# Side-chain edits in a helical minibinder against a bacterial nuclease

The starting design is an 84-residue minibinder that lays two helices against a bacterial nuclease. All structures and outcomes described here are model predictions, untested by experiment.

Target sequence: MTLKNTYIYNAFVHKVVDGDTFDVTIDLGFSVTSFQRIRLYGIDAYETSLRRGTTPEEKEKGLAAKHLLQERLEGKNVVLETIQDKQGKYGRYLANVYIDGESVADILTKHAFVKQ

Starting binder sequence: LTELERQIAHLTQLLQQVARSMRQIRRDIRDVRREMAQGPSQELEDAYANLQEFLQSAREFYRRLQRQLRRVRREYRRARRAAQ

Structure prediction before any mutation:
Amino acid sequence: MTLKNTYIYNAFVHKVVDGDTFDVTIDLGFSVTSFQRIRLYGIDAYETSLRRGTTPEEKEKGLAAKHLLQERLEGKNVVLETIQDKQGKYGRYLANVYIDGESVADILTKHAFVKQ
Amino acid sequence: LTELERQIAHLTQLLQQVARSMRQIRRDIRDVRREMAQGPSQELEDAYANLQEFLQSAREFYRRLQRQLRRVRREYRRARRAAQ
């Protein structure tokens, strides 16, 4: 079997910013940590504000998603699977995120908090 | 005493790592501002707002770590005096 290169880290969630973005301290091993902003990979979360093109209904879903993630993630440890070197110029890493073995993207999808 | 010394070292390392992150965020802000000067866009405005909010989040976390380090240092000083 060929071993795949993976970038899987334990991280602590400090703040949920919105329905797909949150701030973490990542455990890099060797007593080294990194403070980073994470965006969930592969989903398109509803906006939390009334910006151009956002309906009041979409805003309500965005705020509900944020609130759910605050309850489930803030102050908790998660597992990050970072997407290979995808730190955008804009200060966010893309990652798959798991809490207690459950995919956060799946949690949002089950509650219909992602755009179709 | 040894546990408190370990905590001090750990918090000091965390502060250094957050400070490094803040420096990177500031560099990213400069880069986005430079790009906006060449041609503003909604994408660049959103990036700028995200980076500013992220910098504020990092500063808040840094301040929390500073308070925790001060508390642990006080505990260390008390424990050291009691061991005299």

Binder helix 1 follows a target strand, with Leu14 and Gln17 against target Thr33, and Val18 and Ser21 against target Phe35. From helix 2, Phe54, Ala58 and Phe61 also meet Phe35, while Asn50 and Glu53 engage target Arg37. Binder Val32, Ala47 and Leu51 gather around Tyr90 in a target loop.

Each variant is compared with the template, the best design up to that point.

## The strand surface around target Phe35 and Arg37

Phe54Glu, in helix 2, gives a large predicted loss. The original ring lies across target Asp23, Phe35, Gln36 and Arg37, and with glutamate the model finds no reliable binding arrangement. The edit probably removes important packing while placing a negative charge near Asp23.

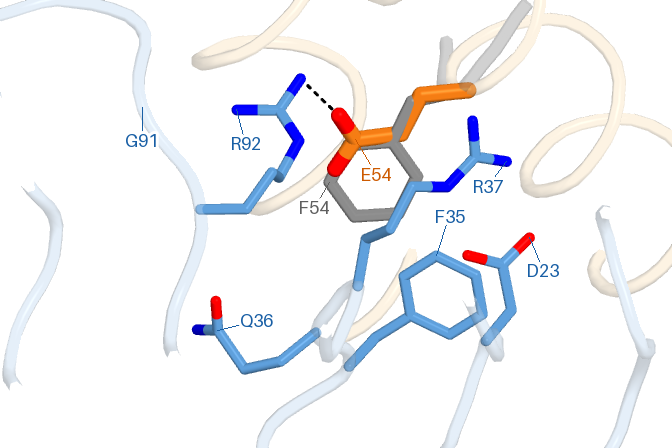
Phe54Glu beside target Asp23, Phe35, Gln36 and Arg37, with the old side chain gray, the new one orange and target residues blue. Only one of the repeated predictions is pictured each time, with dashes for its possible hydrogen bonds; the text counts only contacts that most of the models share.

With Val18Leu, in helix 1, computed binding goes up, and this variant becomes the template. Both side chains rest against target Phe35, but the longer leucine may fill the space better. Binder Gln17 also gains contact with target Val32 and hydrogen bonds to the backbone of target Ser31 and Thr33, while binder Ser21 loses its packing against Phe35.

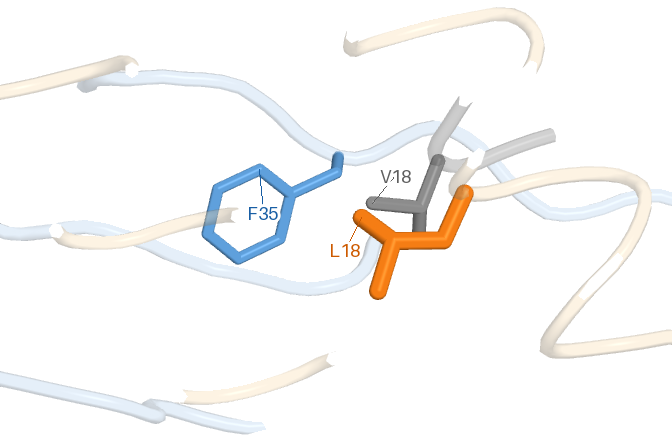
Val18Leu beside target Phe35.

Glu53Tyr, in helix 2, ranks far lower. Glutamate forms salt bridges with target Lys15 and Arg37, despite lying near the like-charged Asp23. The tyrosine variant cannot be placed with confidence, suggesting that a bulky, neutral ring is a poor substitute for that charge pairing.

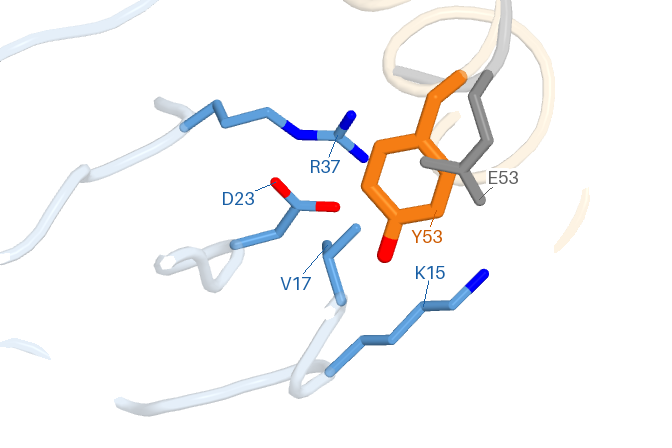
Glu53Tyr laid onto the earlier design's pose, with target Lys15, Val17, Asp23 and Arg37.

Arg64Lys leaves predicted affinity essentially unchanged. This helix 2 arginine only grazes target His14, and lysine makes no lasting contact, so little seems to depend on which cation sits here.

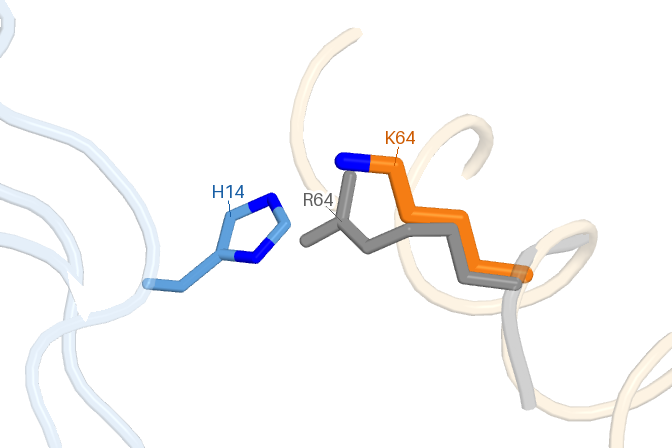
Arg64Lys near target His14.

For Phe54Arg, computed binding goes down sharply. Of the ring's partners, arginine keeps only target Arg37, whose positive charge it now confronts. Binder Ser21 and Asn50 lose hydrogen bonds to the Phe35 backbone and Arg37, respectively, and new contacts elsewhere do not compensate. Losses with either charge suggest that position 54 needs a broad, nonpolar surface.

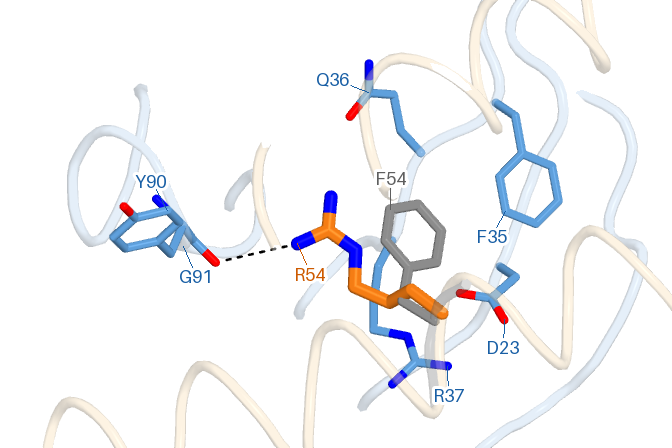
Phe54Arg among target Asp23, Phe35, Gln36, Arg37 and Tyr90.

## The Tyr90 loop and neighboring strands

Glu35Gln, in helix 1, ranks level with the template. Glutamate and glutamine each hydrogen-bond to target Tyr90, so the charge appears dispensable for this contact.

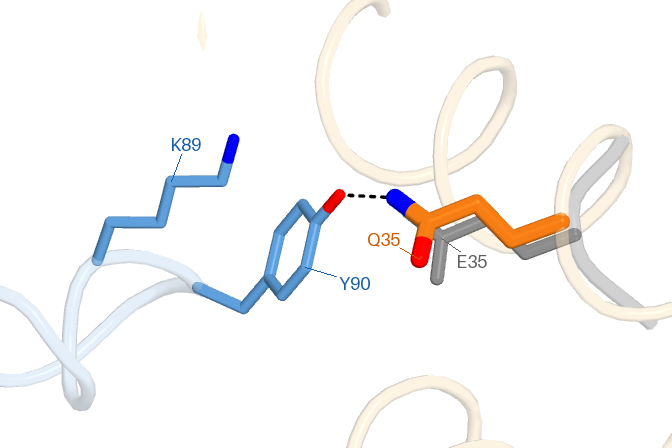
Glu35Gln beside target Lys89 and Tyr90.

Asp31Leu produces no appreciable predicted change. Neither side chain at this helix 1 position touches the target consistently, so the added hydrophobic surface has no apparent partner.

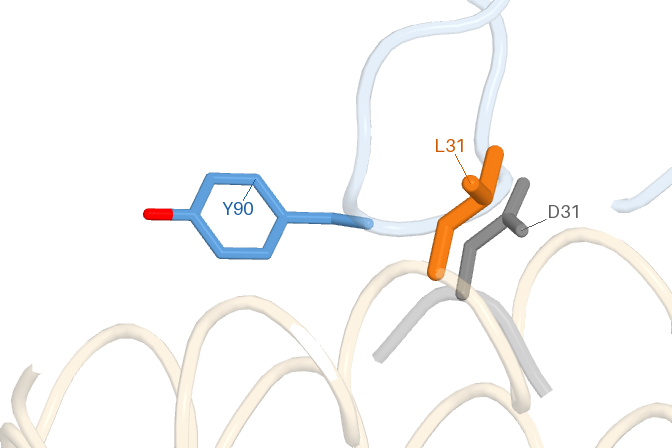
Asp31Leu near target Tyr90.

Predicted affinity decreases greatly with Glu53Arg. A positive side chain replaces the acid that pairs with target Lys15 and Arg37, and no dependable complex emerges. Repulsion may contribute, but since neutral tyrosine also fares badly, losing the acid and adding bulk is the shared explanation to consider.

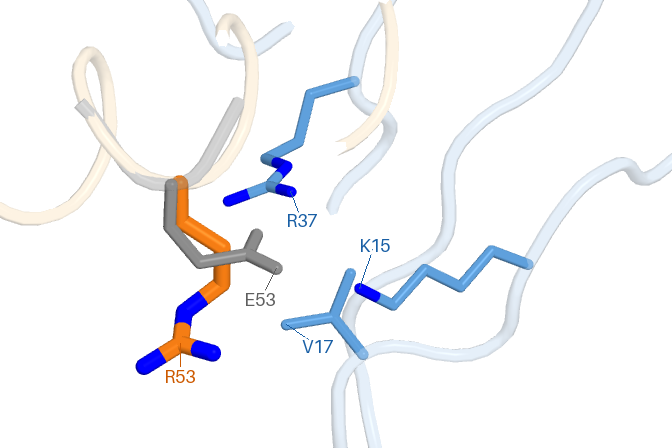
Glu53Arg laid onto the earlier design's pose, with target Lys15, Val17 and Arg37.

Ser21Asp, in helix 1, brings a predicted gain and joins Leu18 in the template. Aspartate keeps the serine's hydrogen bond to the backbone of target Phe35 and adds packing against Ser34 and Phe35. This closer fit to the strand may outweigh the contacts that binder Gln17 gives up with target Thr33.

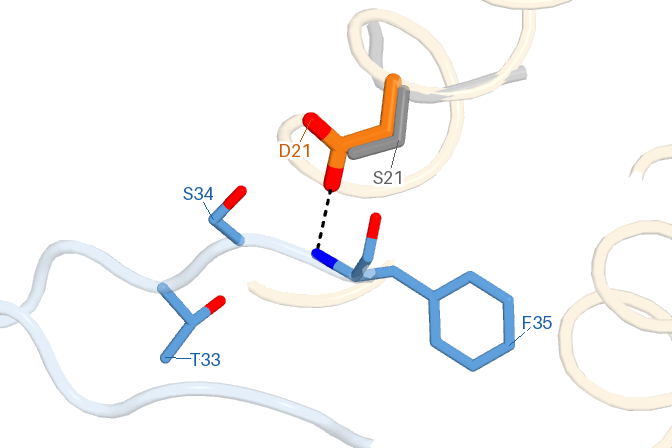
Ser21Asp beside target Thr33, Ser34 and Phe35.

With Gln24Asp, computed binding holds steady. This helix 1 position has no persistent target contact before or after, and the new acid finds no salt-bridge partner.

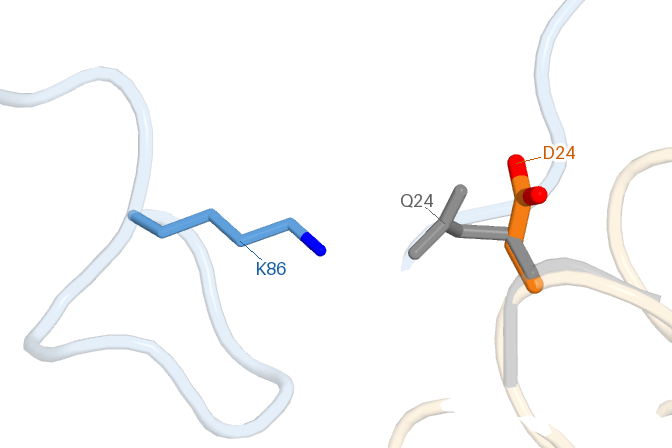
Gln24Asp near target Lys86.

Glu53Asp ranks higher and is carried forward with Leu18 and Asp21. In the template, glutamate's salt bridge is to target Arg37, and aspartate preserves it. The contacts do not explain the gain, although a shorter, less flexible acid may be easier to hold in place.

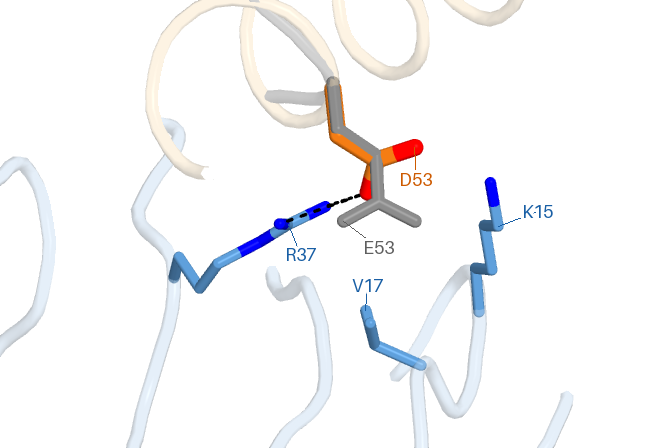
Glu53Asp beside target Lys15, Val17 and Arg37.

Gln17Phe, in helix 1, has little effect on predicted affinity. The ring maintains contact with target Val32 but cannot make glutamine's hydrogen bond to the Thr33 backbone. Binder Asp31 and Glu35 newly touch target Tyr90, which may offset that loss.

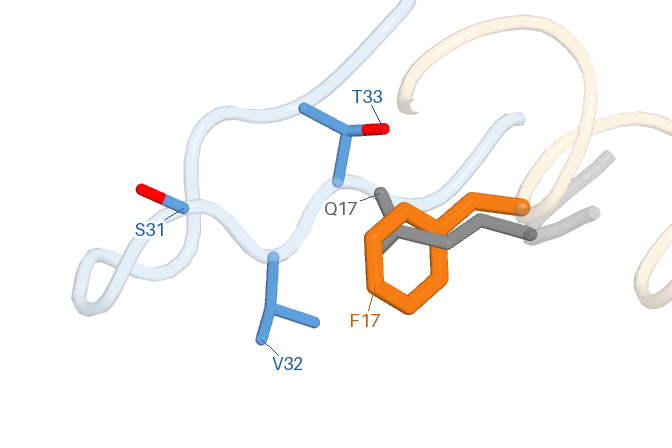
Gln17Phe beside target Ser31, Val32 and Thr33.

Asp28Asn yields neither a clear predicted gain nor a loss. The helix 1 aspartate has no regular partner, whereas asparagine hydrogen-bonds to target Gln87. A bond at the interface's edge may offer little over hydrogen bonding to water.

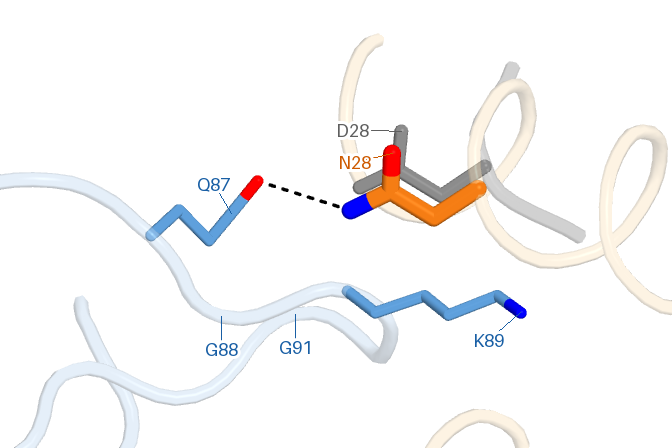
Asp28Asn near target Gln87, Gly88, Lys89 and Gly91.

Val32Ala, in helix 1, ranks about the same as the template. Alanine still touches target Tyr90 and adds a hydrogen bond to it through the binder backbone. Binder Asp31 gains a salt bridge to target Lys89, so small adjustments may make up for the reduced side chain.

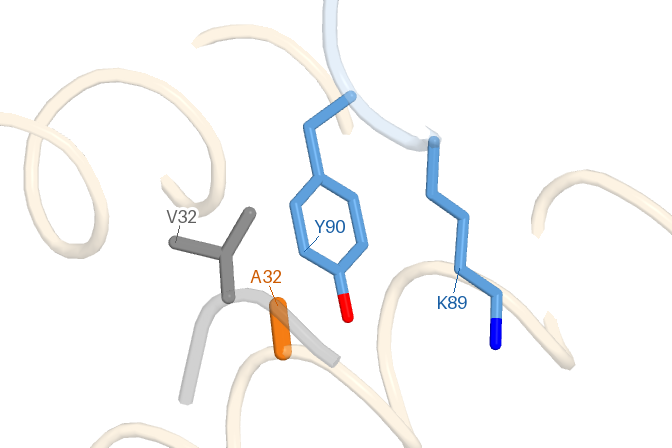
Val32Ala beside target Lys89 and Tyr90.

Computed binding is similarly unmoved by Asp28Pro. Like aspartate, proline stays out of sustained contact with the target. It commonly disrupts helices, so this result should not be read as evidence that folding is unaffected.

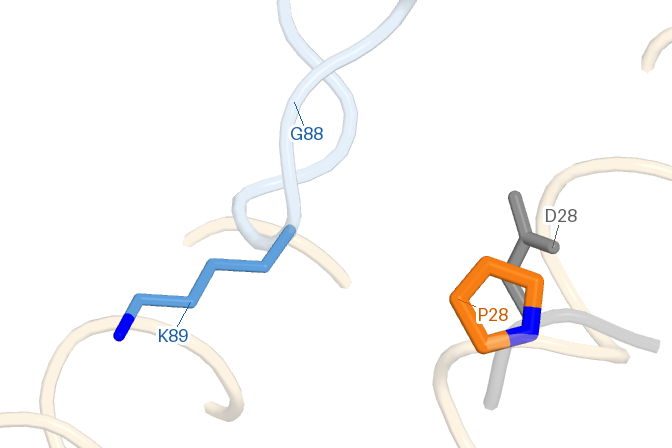
Asp28Pro near target Gly88 and Lys89.

## The flanks of the strand surface

Glu60Asp, in helix 2, makes no real difference to predicted affinity. Glutamate merely brushes target Lys15, and shortening it removes a contact that probably contributes little.

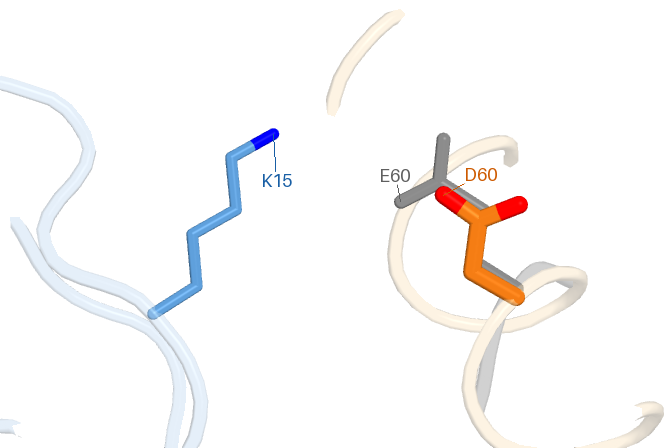
Glu60Asp near target Lys15.

Gln17Glu ranks alongside the template. Glutamate retains contact with target Val32 and the hydrogen bond to the Thr33 backbone, and adds packing and further hydrogen bonding with Thr33. With phenylalanine also neutral here, position 17 appears tolerant of quite different chemistry.

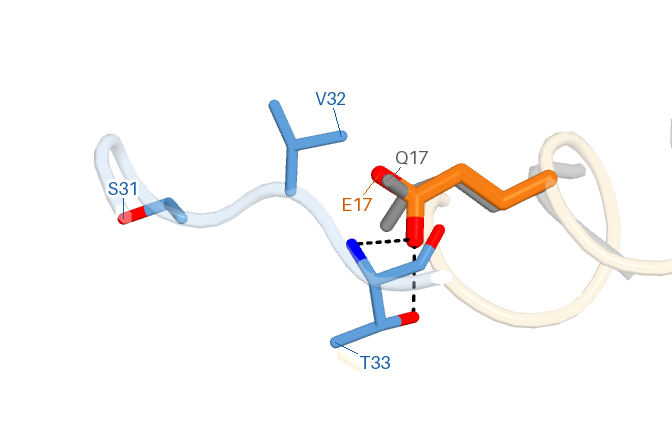
Gln17Glu beside target Ser31, Val32 and Thr33.

Asn50Val, in helix 2, gives a predicted loss. Asparagine hydrogen-bonds to target Arg37 and the Tyr90 backbone and lies against Arg92, linking strand and loop. Valine makes only a glancing contact with Arg37, and its lack of polar side-chain atoms likely accounts for the decline.

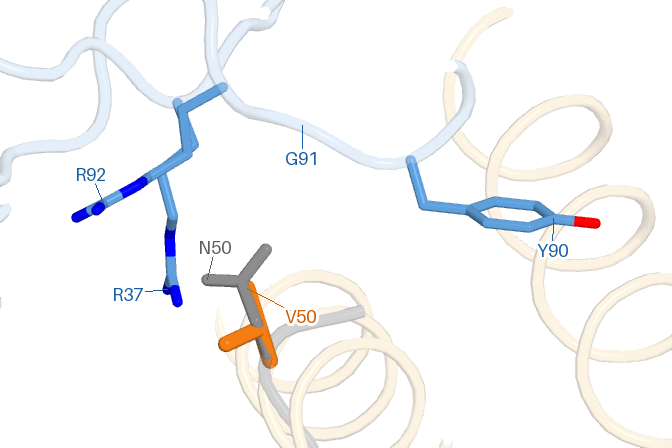
Asn50Val among target Arg37, Tyr90, Gly91 and Arg92.

## The resulting design and the target's preferences

The best design combines Val18Leu, Ser21Asp and Glu53Asp. It ranks far higher than the start in computed binding, and its interface is predicted with confidence.

Final binder sequence: LTELERQIAHLTQLLQQLARDMRQIRRDIRDVRREMAQGPSQELEDAYANLQDFLQSAREFYRRLQRQLRRVRREYRRARRAAQ

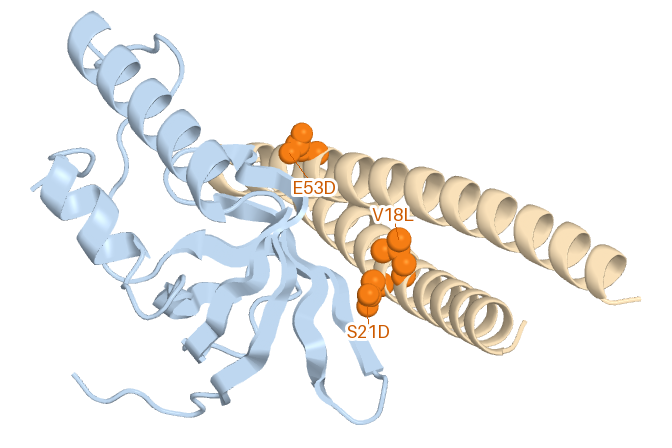
The whole final complex, with the target pale blue, the binder pale orange and side chains that differ from the start as orange spheres.

The predictions favor a nonpolar cluster around target Phe35, with the binder's Phe54 ring at its center and leucine preferred over valine at position 18. Binder Ala58 and Phe61 complete this cluster, and Ala47 and Leu51 support target Tyr90, though none of these is varied here.

Around that core, the modelled interface favors short polar side chains with defined partners: binder Asp21 at the target Phe35 backbone, Asp53 paired with target Arg37, and Asn50 bridging Arg37 and the Tyr90 backbone. The predictions argue against a charged residue at binder position 54, a bulky neutral or positive residue at 53, and loss of hydrogen bonding at 50. Binder positions 17, 24, 28, 31, 32, 35, 60 and 64 accept the edits tried with little predicted effect, even where new contacts appear.